A nanobody interface with ADP-ribosylation/crystallin J1

A tryptophan in a loop, surrounded by aliphatic side chains from the nanobody, was the most distinctive residue of the site on ADP-ribosylation/crystallin J1 from Bacteroidota. All structures and outcomes described here were computed rather than measured, and real binding may differ.

The target sequence was: MKTVQLYRPVGIREYELILESDSTCFPPRLSWQPIFYPVLNQPYAEQIACEWNTLDEFSGYCGIVTQFALSESHYNTYVVQEVGGSIHNELWVPAEELTLFNEHIVGKIEVVKVFLGEKFIMPDSELLTPTLLKFR

The starting nanobody was: QVQLVESGGGLVQAGGSLRLSCAASGSLSSATLLGWYRQAPGKQRDFLAVILSGGVTMYADSVKGRFTISRDNAKNTAYLQMNSLKVEDTAVYYCAAPNRFQPSTVYWGQGTQVTVSS

Structure prediction before any mutation:
């Protein structure tokens, strides 16, 4: 099966939900988030994690770069959105389509980098701590 | 802080057209969308359309082909052109400014009533 590698920067709350799914699914969007934004380039995901998630209380002042493989057939149903410079490429997945999107993820969602913000406090969580310690 | 002020709501006959405006005051970050949502009586607030400052858009399937979102960056204003209106489009229409990268950051307008008569 042909796949495309994608990235998603997440905060602590989203990452915990990913772990609860045995690292197979991204969680449903909040009611005002109509779009799920996976990105095509690791440096772009790192930029978002480093510049936005680390300053965000809801993210736990922590940016976690995830990597996953999507079936090429499903990837091809989306238009790549160029939203800035040459690395700023993302998909716009409607929130109602996220369940189907998750079914086309091949393998596990993996962490490749973590950024800790100035206000970050290590959570008291057996689920989260191994990854956060490994990548700090 | 960002304030959103909606205008253009009102009463319109089925098949008619209406244009909503949303003026944003204050600075919007490059990560912030402008969008339109609606809430019919007894229903949840539904997504309609969003637009990024660079012009990238997305529409809910229920309004594709009938509604068009646009943005004037100089005026910091988003517009929703609604054509071929149906009675089912009757709702309070809300402008919103969600941040793409900070899930807890969203600004809402006060809402404007759109009523479509048969």
């Amino acid at each position: 099966m042909k796949t495309v590698q994608l990235y998603r920067p997440v905060g602590i709350r989203e990452y915990e939900l990913i772990l609860e799914s045995d690292s197979t699914c991204f969680p449903p969007r909040l009611s005002w988030q109509p779009i799920f934004y996976p990105v095509l380039n690791q440096p772009y995901a790192e930029q978002i994690a480093c510049e936005w998630n680390t300053l965000d209380e809801f993210s736990g002042y922590c940016g976690i770069v995830t990597q996953f493989a999507l079936s090429e057939s499903h990837y091809n149903t989306y238009v790549v959105q160029e939203v800035g410079g040459s690395i700023h490429n993302e998909l716009w997945v409607p929130a109602e389509e996220l369940t189907l999107f998750n079914e086309h993820i091949v393998g596990k969602i993996e962490v490749v980098k973590v950024f800790l913000g100035e206000k970050f406090i290590m959570p008291d969580s057996e689920l989260l701590t191994p990854t956060l310690l490994k990548f700090r | 802080q960002v304030q959103l002020v909606e205008s253009g709501g009102g009463l319109v006959q089925a098949g008619g057209s209406l244009r909503l405006s949303c003026a944003a005051s204050g600075s919007l970050s490059s990560a912030t969308l402008l969008g339109w949502y609606r809430q019919a009586p007894g229903k949840q607030r539904d997504f309609l359309a969003v637009i990024l400052s660079g012009g990238v858009t997305m529409y809910a399937d229920s309004v594709k082909g009938r509604f068009t979102i646009s943005r004037d960056n100089a005026k910091n204003t988003a517009y929703l052109q609604m054509n071929s209106l149906k009675v089912e489009d009757t709702a309070v229409y809300y402008c919103a400014a969600p941040n793409r990268f900070q899930p807890s950051t969203v600004y809402w307008g006060q809402g404007t009533q759109v009523t479509v008569s048969s």

Numbering is sequential along each chain and follows no antibody scheme. That tryptophan, target Trp92, met CDR1 and CDR2, while CDR3 reached target Trp32, Trp52 and Glu90. Each mutant was built on and compared with the reference, the best design up to that point.

The first mutant was L52K+P98R. Binder Leu52 in CDR2 had rested against target Val83 and Trp92, while Pro98 in CDR3 had only grazed target Trp32. The predicted complex was far looser than with the reference. No reliable pose emerged. A charge on a nonpolar patch was a plausible cause, although neither swap was tested alone.

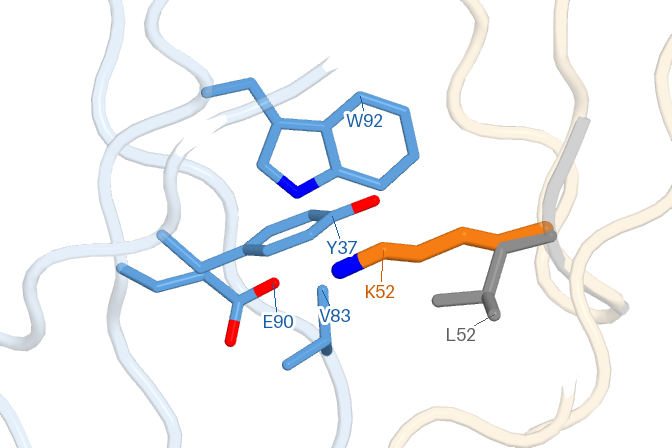
L52K is overlaid on the earlier pose near target Val83 and Trp92, with the old side chain gray, the new one orange and target residues blue. Dashes in these pictures mark polar contacts in a single prediction; the text goes by what most predictions agree on, which may be fewer bonds.

L33Y+P98S changed the same proline together with Leu33 in CDR1, which had leaned on target Trp92. The pair was predicted to be detrimental to binding. The nanobody could not be placed with confidence. Tyrosine may have been too bulky, or serine may have loosened CDR3.

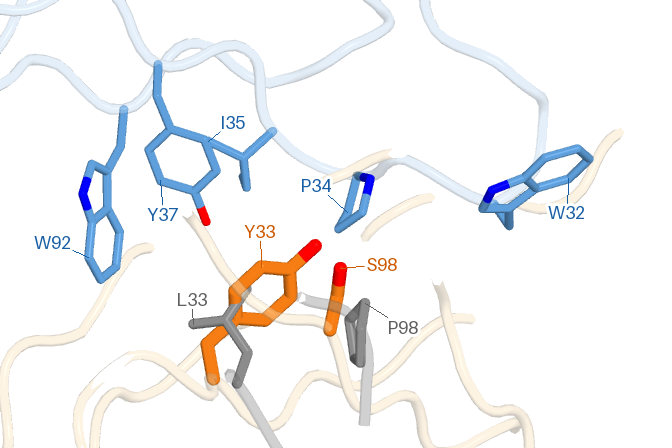
L33Y+P98S is shown with target Trp32, Pro34 and Trp92.

F101Y added a hydroxyl to the CDR3 ring that had lain against Ile48 and Trp52 in a helical part of the target. In this mutant, modelled recognition was much poorer. Its contacts could not be assigned, but the result suggested that this nonpolar surface accommodated the extra polar group badly.

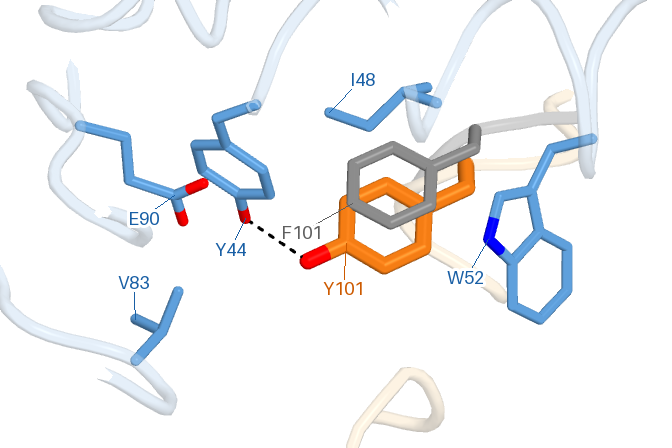
F101Y is shown with target Tyr44, Ile48 and Trp52.

L33V+F101G shortened binder Leu33, beside target Trp92, and removed the ring facing target Ile48 and Trp52. The complex was expected to be far looser than with the reference. No dependable pose was found. Both swaps removed hydrophobic surface, and either could have caused the loss.

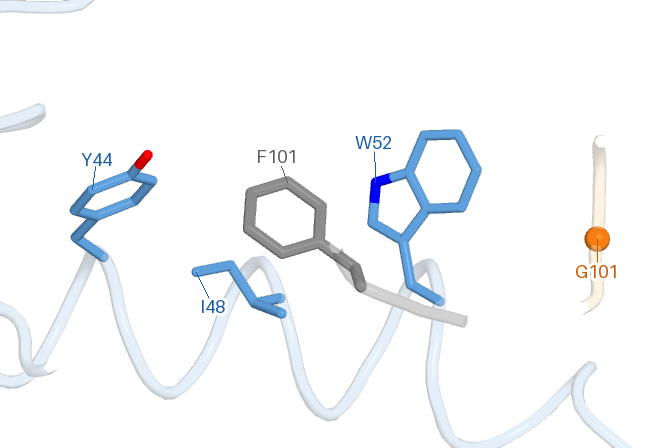
F101G is overlaid on the earlier pose beside target Tyr44, Ile48 and Trp52.

V56R+F101D placed charges at Val56 in CDR2, which had touched target Trp92, and at binder Phe101. The swaps were predicted to be strongly detrimental. The binding geometry was uncertain, perhaps because charged groups are costly to strip of water against nonpolar surfaces.

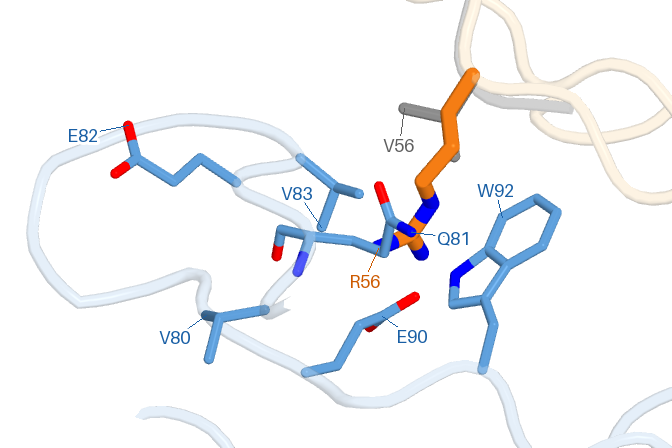
V56R is overlaid on the earlier pose near target Gln81, Val83 and Trp92.

F101L+S104G replaced the same ring and removed the side chain of Ser104 in CDR3, which had hydrogen bonded to target Asp56 and touched target Phe58. Computed recognition was much poorer, and no trustworthy pose remained. Leucine may have been a poor substitute for a flat ring, although losing the serine could also have mattered.

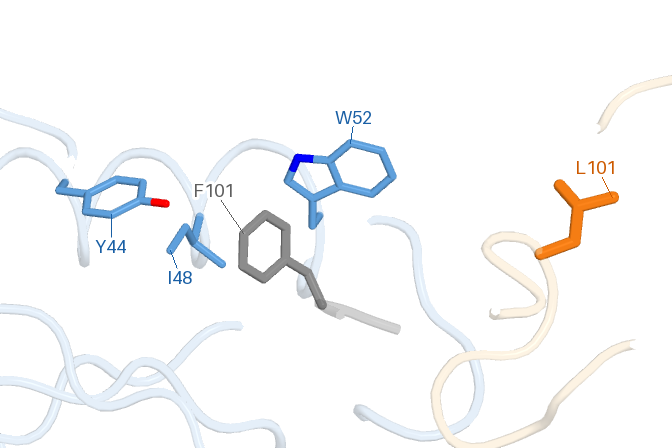
F101L is overlaid on the earlier pose with target Tyr44, Ile48 and Trp52.

P98Y put an aromatic ring where the binder's proline had scarcely reached target Trp32. The predicted complex was tighter, and this mutant became the reference. Tyr98 lay against that tryptophan, while binder Ala31 lost its packing with target Trp52. Fuller nonpolar contact probably helped, something the earlier arginine and serine were less suited to supply.

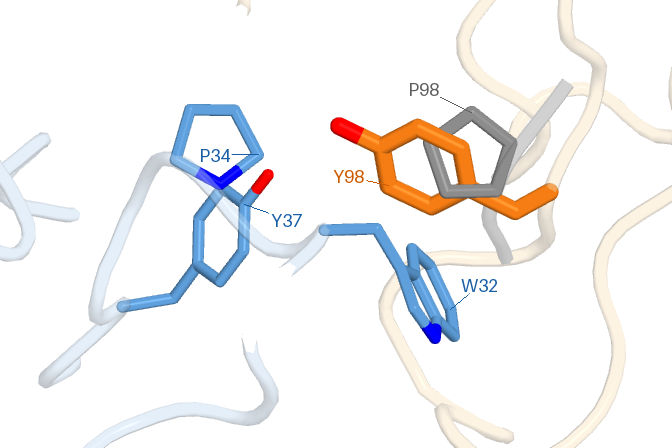
P98Y is shown with target Trp32, Pro34 and Tyr37.

A31G+N99H altered Ala31 in CDR1, now only brushing target Trp52, and Asn99 in CDR3, which rested on it. The pair was expected to be detrimental to binding. His99 kept the contact, but Gly31 made no steady one, and binder Gln102 lost both its hydrogen bond to the target Trp52 backbone and its packing with target Asp56. Either swap may have unsettled the neighbouring residues.

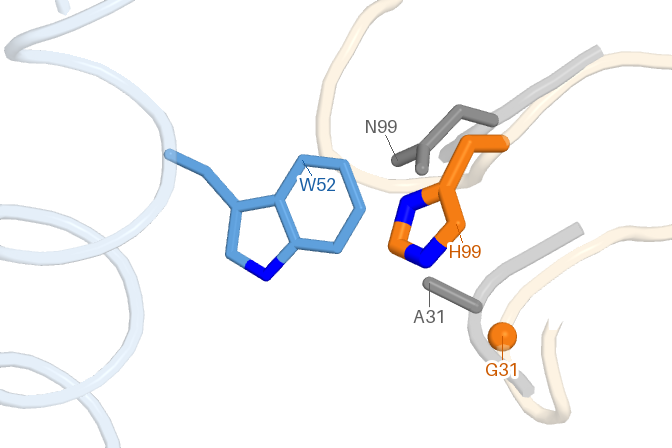
A31G+N99H is shown beside target Trp52.

R100Y+Q102L changed two polar CDR3 residues. Arg100 had touched target Tyr37, hydrogen bonded to target Tyr44 and formed a salt bridge with target Glu90, while Gln102 had engaged target Trp52 and Asp56. Modelled recognition was far poorer. Tyr100 still met target Tyr37 but exchanged the salt bridge for a hydrogen bond, and Leu102 lay against target Trp52, Asn53 and Asp56 without the backbone bond. Binder Leu33 and Leu52 also lost target Trp92. The missing charge and lost packing plausibly outweighed a new contact between binder Phe101 and target Tyr44.

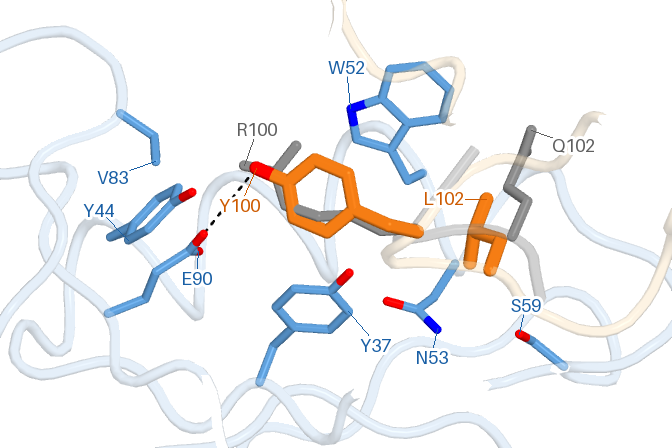
R100Y+Q102L is shown with target Tyr37, Tyr44, Trp52, Asn53 and Glu90.

S104I+V106I enlarged CDR3 residues that had rested on target Phe58 and Trp32, respectively. The computed complex was much looser than with the reference. Without a reliable pose, crowding at one or both positions remained only a possible explanation.

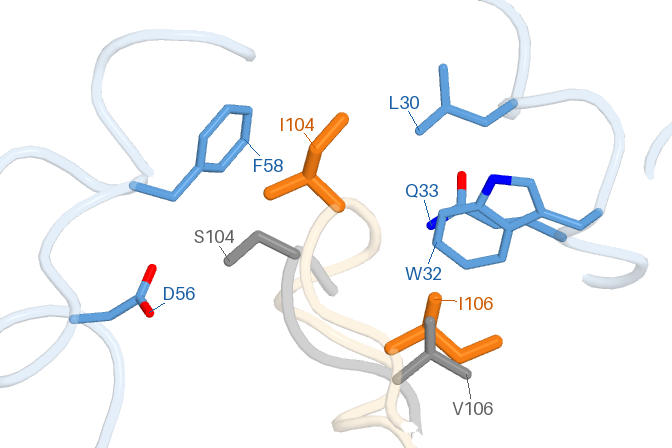
S104I+V106I is shown with target Trp32, Asp56 and Phe58.

L52I+T105V altered binder Leu52, against target Val83 and Trp92, and Thr105 in CDR3, at the fringe of target Trp32. The swaps were predicted to be detrimental. Both new residues kept the old contacts, which therefore did not explain the result.

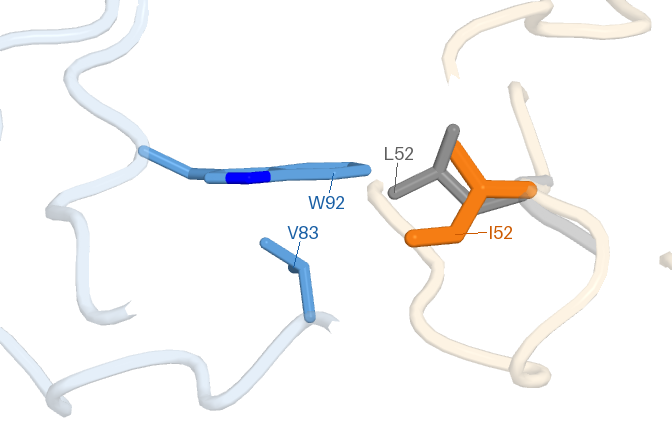
L52I is shown with target Val83 and Trp92.

V56I+Q102M changed binder Val56, which had touched target Gln81 and Trp92, and binder Gln102, beside target Trp52 and Asp56. Predicted recognition was intact, and the reference was retained. Both new side chains preserved the packing. Met102 lacked the hydrogen bond to the target Trp52 backbone, suggesting that this bond was dispensable.

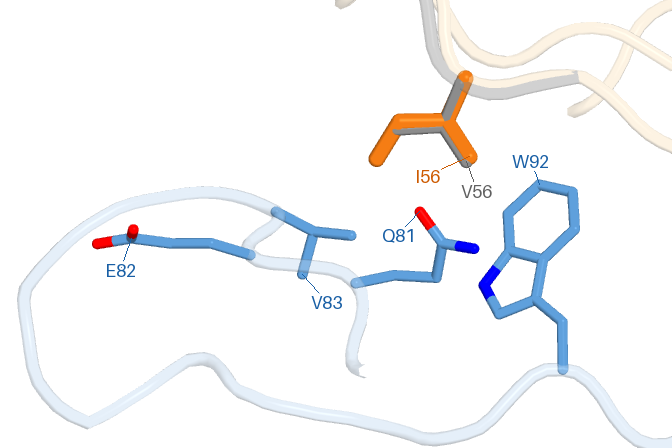
The V56I swap of this pair is shown with target Gln81, Val83 and Trp92.

V56I alone added a carbon to the same valine beside target Gln81 and Trp92. The modelled complex was about as tight as with the reference, and the swap was not kept. Ile56 additionally reached target Val83, apparently to little effect.

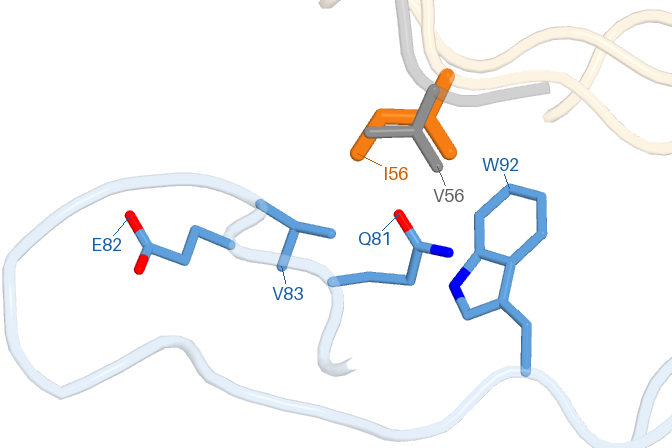
V56I is shown with target Gln81, Glu82, Val83 and Trp92.

T57W+Y98I replaced Thr57 in CDR2, which had skimmed target Trp92, and binder Tyr98, against target Trp32. The pair was predicted to be beneficial and was carried forward. Trp57 remained marginal to the interface, Ile98 kept the tyrosine's contact, and binder Val50 gained one with target Pro34. Position 98 thus seemed not to need a ring, although neither swap could be credited separately.

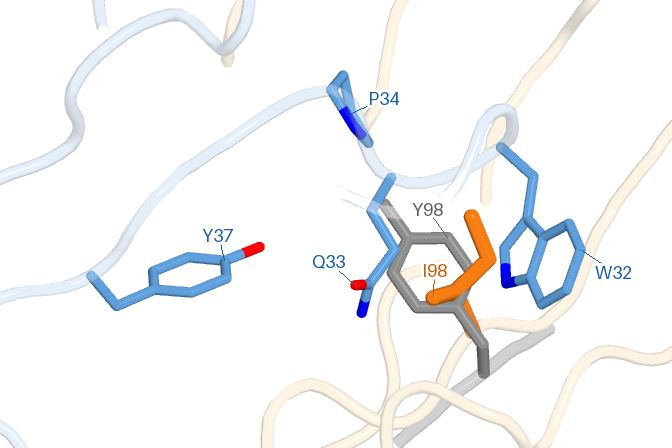
Y98I is shown with target Trp32, Gln33, Pro34 and Tyr37.

R100K+Q102M changed binder Arg100, which had touched target Tyr37 and paired with target Glu90, and binder Gln102, against target Trp52 and Asp56. Computed recognition was better, and this mutant became the reference. The new residues preserved these contacts, including the salt bridge. Binder Asn99 and Pro103 gained backbone hydrogen bonds to target Gln33, binder Ile98 shifted from target Trp32 to Pro34, and the binder's own Tyr37 lost its packing with target Trp32. CDR3 may have settled more favourably. Q102M had appeared neutral earlier, which hinted at the lysine without isolating it.

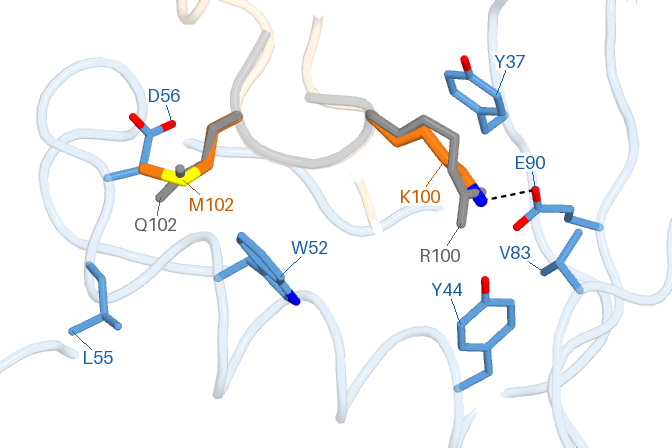
R100K+Q102M is shown with target Tyr37, Trp52, Asp56 and Glu90.

The best design overall carried T57W+P98I+R100K+Q102M relative to the start. It was predicted to bind far better than the starting nanobody, with a confidently modelled interface.

Its sequence was: QVQLVESGGGLVQAGGSLRLSCAASGSLSSATLLGWYRQAPGKQRDFLAVILSGGVWMYADSVKGRFTISRDNAKNTAYLQMNSLKVEDTAVYYCAAINKFMPSTVYWGQGTQVTVSS

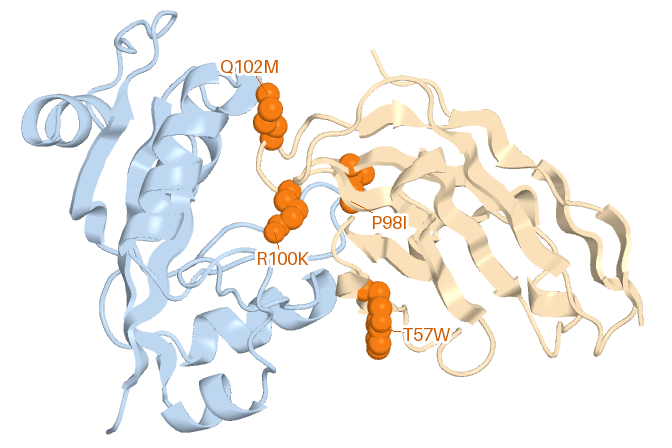
The whole final complex is shown with the target pale blue, the binder pale orange and the side chains that differ from the start as orange spheres.

Taken together, the predictions favoured a binder that covered the target's tryptophans with closely fitting nonpolar side chains. Around target Trp92, this meant binder Leu33, Leu52 and Met58, with valine or isoleucine at position 56. Target Ile48 and Trp52 were best served by binder Phe101, since every mutant lacking it fared much worse, while binder position 102 accepted glutamine or methionine. Near target Trp32 and Pro34, the better designs had tyrosine or isoleucine at binder position 98, alongside unchanged Phe47, Pro103, Val106 and Trp108. They also kept a positive side chain at position 100, lysine in the best design, opposite target Glu90.

The predictions most clearly disfavoured a hydroxyl on binder Phe101. On the weaker evidence of paired swaps, they also argued against charges at binder positions 52, 56 and 101, reshaping Leu33 or Leu52, removing the charge at 100, and adding bulk at 104 and 106.